# Mutating a minibinder against a YfbM family protein

The target was a YfbM family protein from Eubacteriales, possibly a single domain of it.

Target sequence: NISKITIKDKNMGMIACYQMIEDSVISELKKKDEDELFENVEELQEDGDSVLDIDKLWDGLHCLLTGVTASEPEWGNPLSEAIVGAEKFIDDEDSDYISYISSDGVQEIEKALMGFDIELALIDFQPKDFVQKGIYPNIWIHSDKTELQQELKECFLELRSFYEKAVQLKKGVIVSIY

Starting binder sequence: MITDEERAALERKLARFNRISGYDEPDRPVDPNTKRGRAIAAMQQRRRNENRRTEAMLLRRIFAGQ

Backbone model:
Amino acid sequence: NISKITIKDKNMGMIACYQMIEDSVISELKKKDEDELFENVEELQEDGDSVLDIDKLWDGLHCLLTGVTASEPEWGNPLSEAIVGAEKFIDDEDSDYISYISSDGVQEIEKALMGFDIELALIDFQPKDFVQKGIYPNIWIHSDKTELQQELKECFLELRSFYEKAVQLKKGVIVSIY
Amino acid sequence: MITDEERAALERKLARFNRISGYDEPDRPVDPNTKRGRAIAAMQQRRRNENRRTEAMLLRRIFAGQ
Repeated sequence: NISKITIKDKNMGMIACYQMIEDSVISELKKKDEDELFENVEELQEDGDSVLDIDKLWDGLHCLLTGVTASEPEWGNPLSEAIVGAEKFIDDEDSDYISYISSDGVQEIEKALMGFDIELALIDFQPKDFVQKGIYPNIWIHSDKTELQQELKECFLELRSFYEKAVQLKKGVIVSIY
Repeated sequence: MITDEERAALERKLARFNRISGYDEPDRPVDPNTKRGRAIAAMQQRRRNENRRTEAMLLRRIFAGQ
């Protein structure tokens, strides 16, 4: 039965994607209507050199960093903004999620990520807490804790490295959850 | 031919892939009548294609290494 599981396409769920971008392009995108905005964002993802995809781990990583679900972002907290962005392009909560971070905000986020004690956070990690908080997706009680810790650590390190590079390139970031 | 250690690492990667990327949850619905909906669908499809390629590569390396 493994061949049926491994061969067939699976539903993707909701994934978070991060794209480095010039501040000037963010300014131009803010002037676009929603159709043009998403069309341009999709094209930028396809050009792909400066794109990080952390799959479904965005809510778990947000909770590891901040103690709360990404559904309740802590605006102004760079550890929260690293995951959900600093400001939304679309202010409608029922709309598709897309946000941005200026290059100045990226610098603050990188500093916060460099100072974050990931090993201590992973020691304190409790899958039951994630389940109680409703952290997306429903994997936290069904998977081995040690494997979850490794996946969260790898995700953190990839995200931190992404922001380090964005600082070096003096870029802002677009965040999409889709 | 791969070593036992390399095979174990590949099998761990496949198990991680099945847990995270292969977790069967409904896609976010999109409106095919709008440019926004079609753009999101394209991003979703690109990700599904990448997932399929990753899975195929892992399976090839595991089974070809037997």

All structures and outcomes here are computed predictions, with no measured affinities behind them.

## Step 1: R28G

R28G was predicted to be severely deleterious. From a binder loop, Arg28 had formed a salt bridge with target Asp96; with glycine there, the complex could not be modelled reliably. Glycine both removes the side chain and loosens the backbone, and either might have unsettled the loop. The starting design remained the reference.

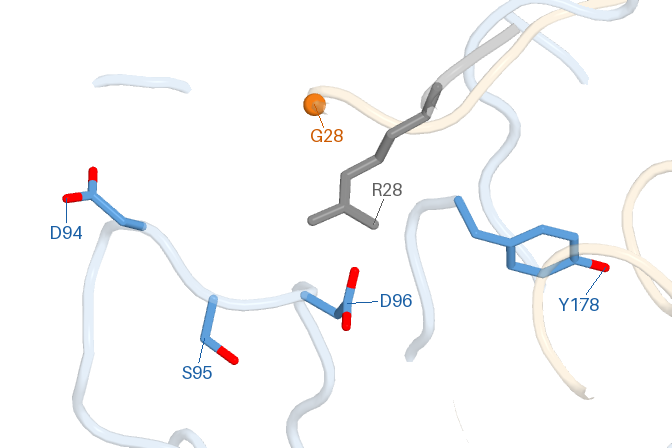
R28G laid onto the earlier pose near target Asp96, with the old side chain gray, the new residue orange and target residues blue. Here and below, any dashes link polar atoms that lie close in one sampled model; some don't hold up in repeat predictions, and the text doesn't count them.

## Step 2: R36K

Predicted affinity was higher with R36K, which became the reference. In the binder's second helix, lysine kept arginine's salt bridges to target Glu34 and Asp96, its backbone hydrogen bond to Asp35 and its contact with Phe38. It lost a hydrogen bond to target Ser95 but lay against Glu34 and Asp96, suggesting that the slimmer cation fitted this acidic site better.

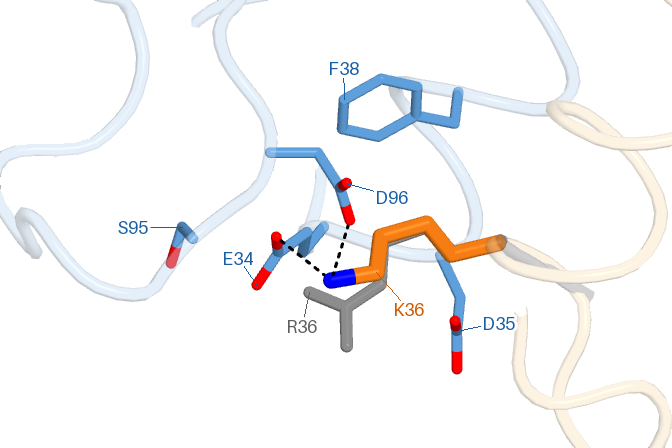
R36K beside target Glu34, Asp35, Phe38, Ser95 and Asp96.

## Step 3: K35N

K35N, one position earlier, was predicted to be neutral and was not kept. Like the lysine, asparagine rested against target Asp35 and Glu39, and it added a hydrogen bond to Glu39. A positive charge seemed dispensable here despite the acidic neighbors.

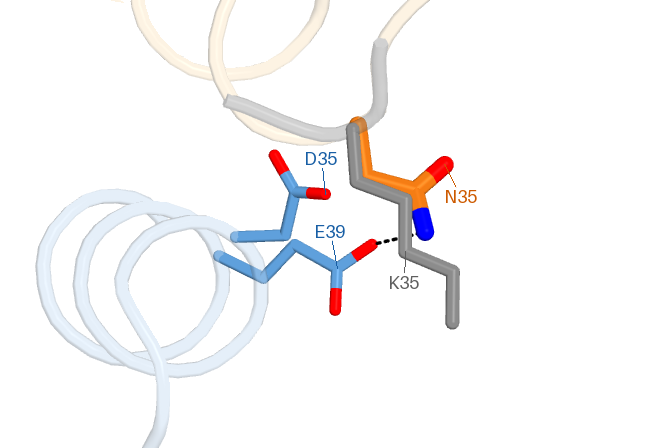
K35N with target Asp35 and Glu39.

## Step 4: Q45N

The predicted effect of Q45N was negligible, so the reference stood. Neither amide made a persistent contact with the target from this second-helix position, which probably explains why shortening the side chain mattered so little.

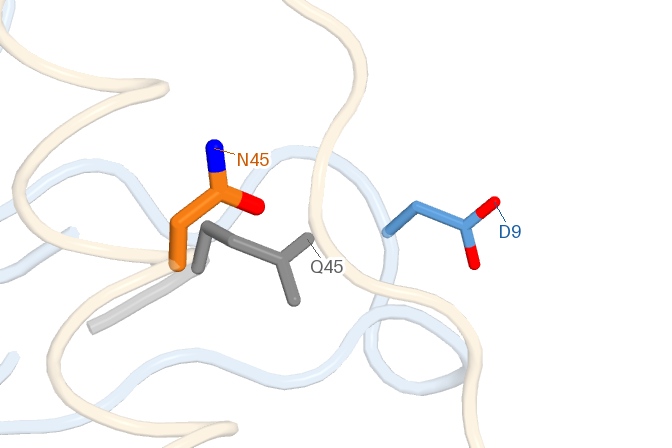
Q45N and target Asp9.

## Step 5: Y23H

Y23H was predicted to be harmless, but offered no gain and was dropped. The binder's loop tyrosine had leaned on target Pro137 and Asn138, whereas histidine found no lasting partner. Nearby, binder Glu25 traded a hydrogen bond to target Tyr136 for a salt bridge to Lys56, and binder Pro26 met target Met12, perhaps compensating.

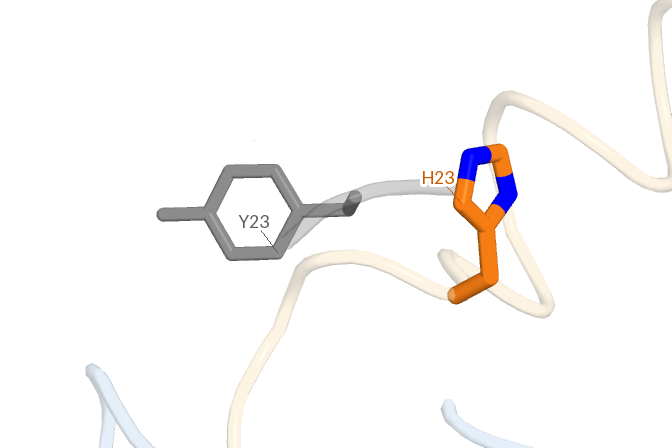
Y23H with the old binder laid onto the new pose and no target residue close enough to draw.

## Step 6: S21K

S21K left predicted affinity about where it was, and serine stayed. In the binder's first helix, Ser21 had hydrogen-bonded to target Asp55. Lysine touched that aspartate without forming a salt bridge, while binder Arg47 lost its bridge to target Asp53. The extra charge brought no evident benefit.

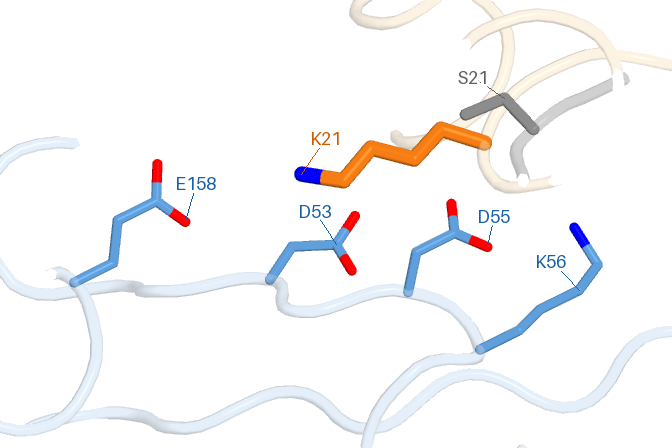
S21K near target Asp53, Asp55, Lys56 and Glu158.

## Step 7: R19Y

R19Y was also predicted to be neutral and was set aside. Arg19, in the binder's first helix, had formed salt bridges with target Glu147 and Glu151; tyrosine lay against target Ile139 and His142 instead. Burying an aromatic ring may have offset the lost ion pairs.

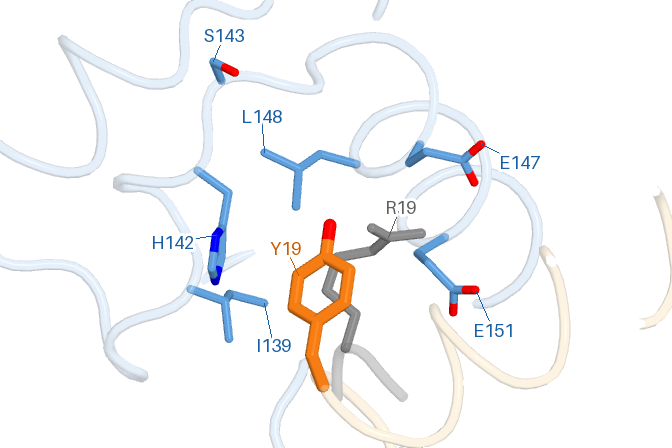
R19Y among target Ile139, His142, Glu147 and Glu151.

## Step 8: R47H

R47H was predicted to be beneficial and joined R36K in the reference. From the binder's second helix, arginine had touched target Ile15 and formed salt bridges with Asp53 and Asp55. Histidine kept the Ile15 contact, sat against Asp55 and hydrogen-bonded to Asp53. A compact polar ring may have suited this partly hydrophobic spot better than a long, flexible cation.

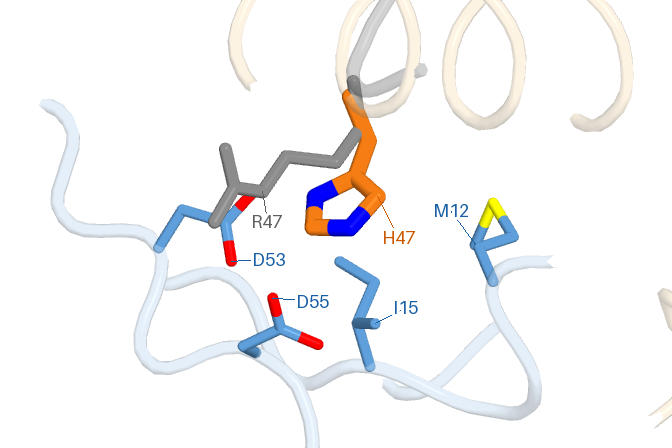
R47H with target Met12, Ile15, Asp53 and Asp55.

## Step 9: R16I

The predicted effect of R16I was positive, and it too was carried forward. Isoleucine preserved the first helix's contact with target Glu151 while giving up arginine's salt bridge to Glu154.

Its neighbors shifted as well. Binder Arg12 reached target Glu147 and binder Lys13 paired with Glu151, while binder Arg19 lost contacts with both glutamates. The gain could have come from this reseating of the helix as much as from isoleucine itself.

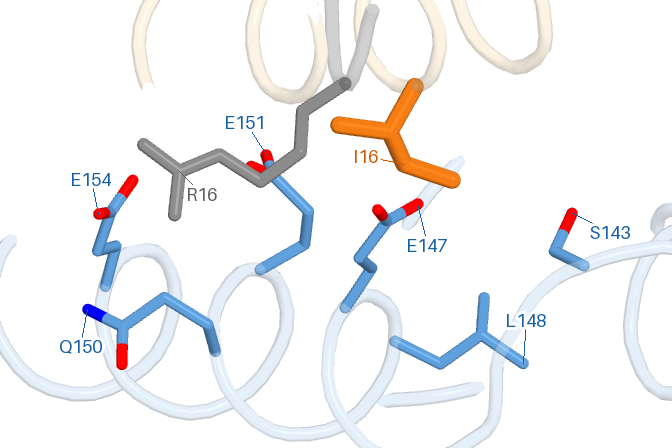
R16I facing target Glu147, Leu148, Glu151 and Glu154.

## Step 10: M43K

M43K was predicted to be harmful and was rejected. Met43, in the binder's second helix, had nestled against target Glu42, Gln45 and Tyr178. Lysine kept Tyr178 but turned toward Cys17, hydrogen-bonding to Ser176 and the Ile15 backbone. Binder Ile40 also left target Phe38 and Asp96. The new bonds probably could not pay for a partly buried charge and disturbed packing.

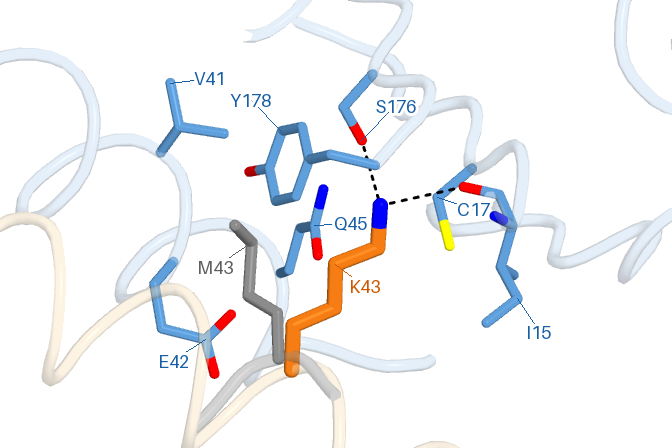
M43K surrounded by target Ile15, Cys17, Glu42, Gln45, Ser176 and Tyr178.

## Step 11: R12F

Predicted affinity was lower with R12F, so arginine stayed. Both side chains touched target Glu147 from the first helix. With phenylalanine, however, binder Lys13 no longer lay against target Glu151, and binder Ser21 lost its backbone hydrogen bond to target Lys56. A nonpolar ring may have suited the acidic surface poorly and nudged the helix.

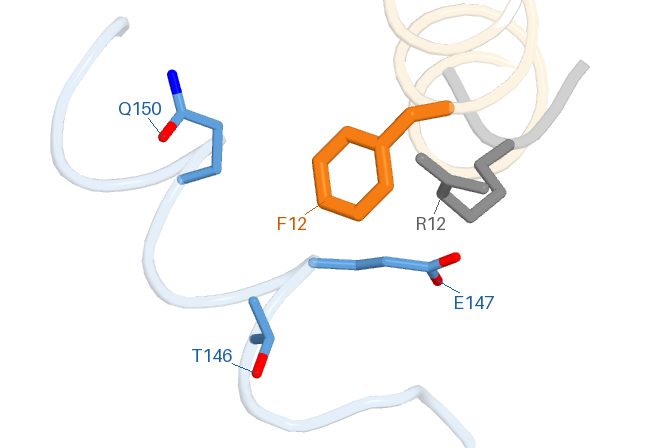
R12F beside target Thr146, Glu147 and Gln150.

## Step 12: R46M

R46M was predicted to be neutral, leaving the reference unchanged. In the second helix, binder Arg46 had a salt bridge to target Glu42 and a hydrogen bond to Gln45. Methionine made neither, simply resting against target Gln45 and Glu46, so those polar bonds appeared replaceable.

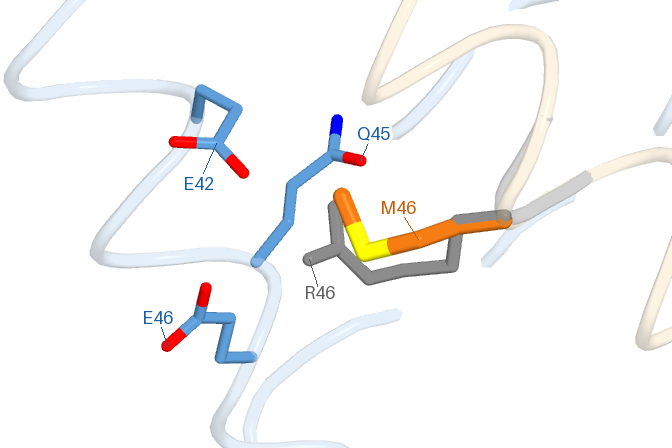
R46M with target Glu42, Gln45 and Glu46.

## Step 13: R46H

R46H likewise had no clear predicted effect and was not adopted. Histidine lost arginine's bonds to target Glu42 and Gln45 and held no stable contact of its own. Binder Glu50 no longer sat close to the like-charged target Asp53, which may have helped, but both substitutions suggested that position 46 contributed little.

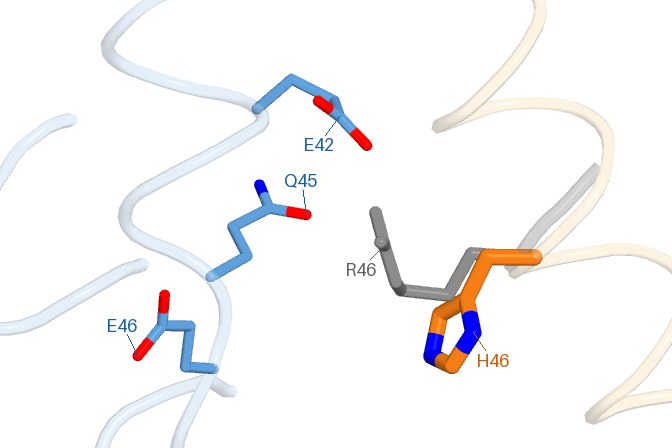
R46H with target Glu42, Gln45 and Glu46.

## Step 14: N51Q

N51Q was predicted to be harmless, with no advantage to carry forward. Glutamine reproduced the hydrogen bond from this second-helix asparagine to target Asp55. One potential repulsion, binder Glu50 with target Asp53, gave way to another, binder Arg48 with target Lys56.

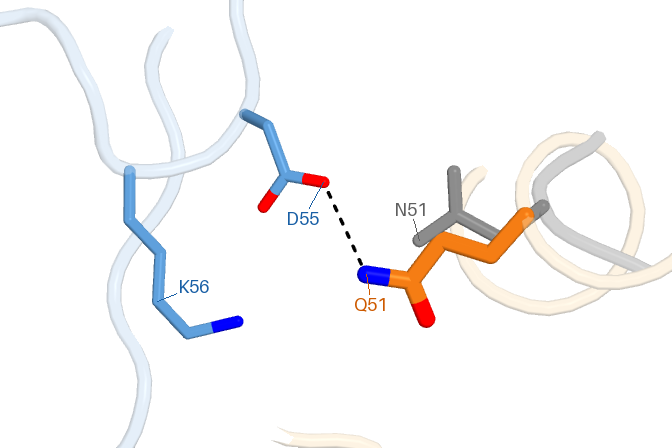
N51Q next to target Asp55 and Lys56.

## Step 15: I40M

Predicted affinity was essentially unchanged by I40M, and isoleucine was retained. Both residues reached from the binder's second helix to target Phe38 and Asp96. The site apparently accepted a branched or an unbranched hydrophobic chain.

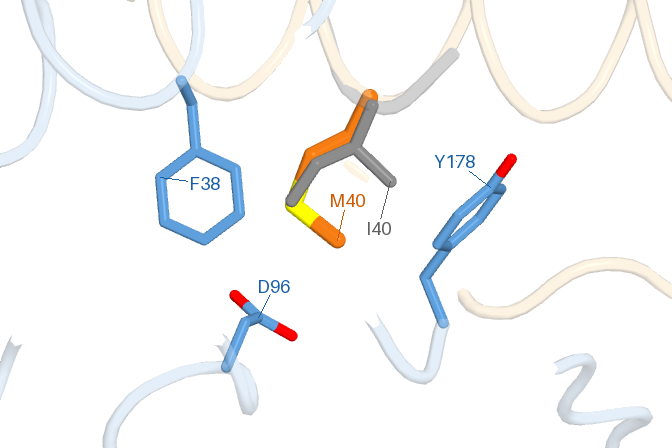
I40M near target Phe38, Asp96 and Tyr178.

## Step 16: I20R

I20R was predicted to be deleterious and was discarded. Binder Ile20 had sat against target Asp55, Leu57 and Glu151, with a backbone hydrogen bond to Lys56. Arginine kept only the Asp55 contact. Along the first helix, binder Arg19 regained salt bridges to target Glu147 and Glu151, but binder Arg12 and Lys13 lost contacts with them. Despite the surrounding acids, this site seemed to need a hydrophobic anchor against target Leu57.

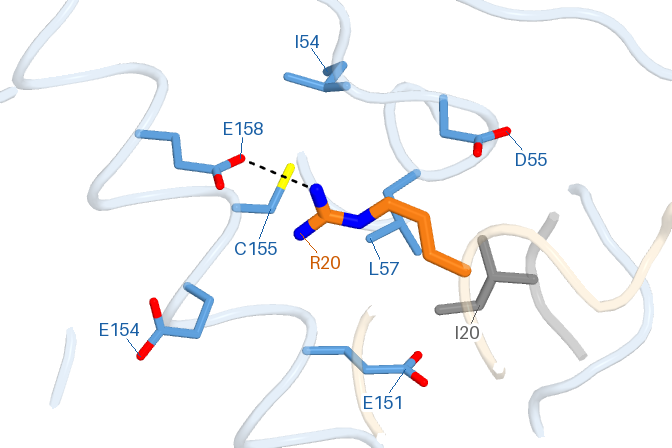
I20R among target Asp55, Leu57, Glu151 and Glu154.

## Step 17: R28M

R28M was predicted to be neutral, and the reference stood. Methionine gave up the loop's salt bridge to target Asp96 but kept arginine's contact with Met12 and added Met14. Although the background had changed since R28G, this suggested that glycine's large penalty came from lost bulk or added flexibility more than from lost charge.

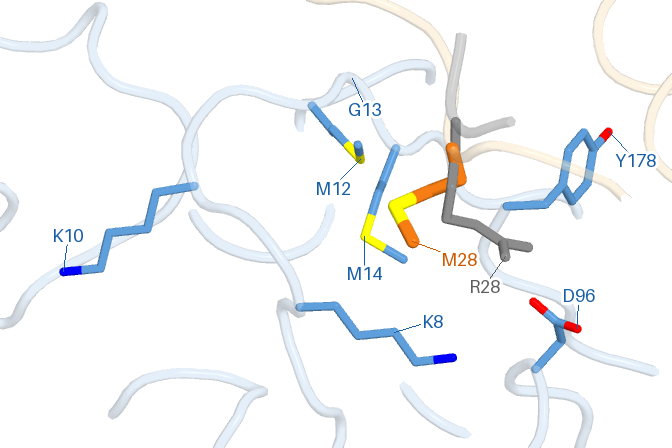
R28M with target Met12, Met14 and Asp96.

## The resulting design: R16I/R36K/R47H

The best design combined R16I/R36K/R47H. Its predicted binding was far better than that of the start, and its interface was modelled with confidence.

Final binder sequence: MITDEERAALERKLAIFNRISGYDEPDRPVDPNTKKGRAIAAMQQRHRNENRRTEAMLLRRIFAGQ

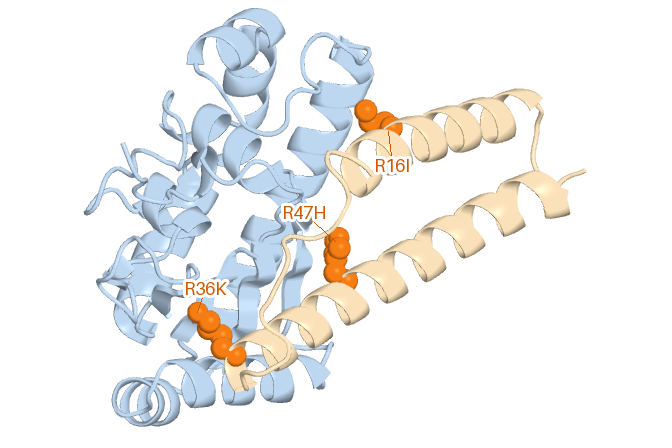
The whole final complex, with the target pale blue, the binder pale orange and the side chains changed from the start as orange spheres.

## What this target wants from a binder

The predictions favored well-fitted side chains over additional salt bridges, even on this acidic surface. On the binder's first helix, that meant hydrophobic Ile20 against target Leu57, Ile16 against Glu151, and arginine rather than phenylalanine at position 12, facing Glu147. Binder Lys13 paired with target Glu151 and Glu154, though it was never varied.

On the second helix, they favored Lys36 between target Glu34 and Asp96, isoleucine or methionine at position 40 against target Phe38, Met43 against target Tyr178, and His47 beside target Ile15, Asp53 and Asp55. Loop position 28 accepted a long side chain, charged or not, near target Met12.

Binder positions 19, 21, 23, 35, 45, 46 and 51 tolerated the substitutions tried. The changes to avoid, by these predictions, were a cation at binder position 20 or 43, phenylalanine at 12 and, above all, glycine at 28.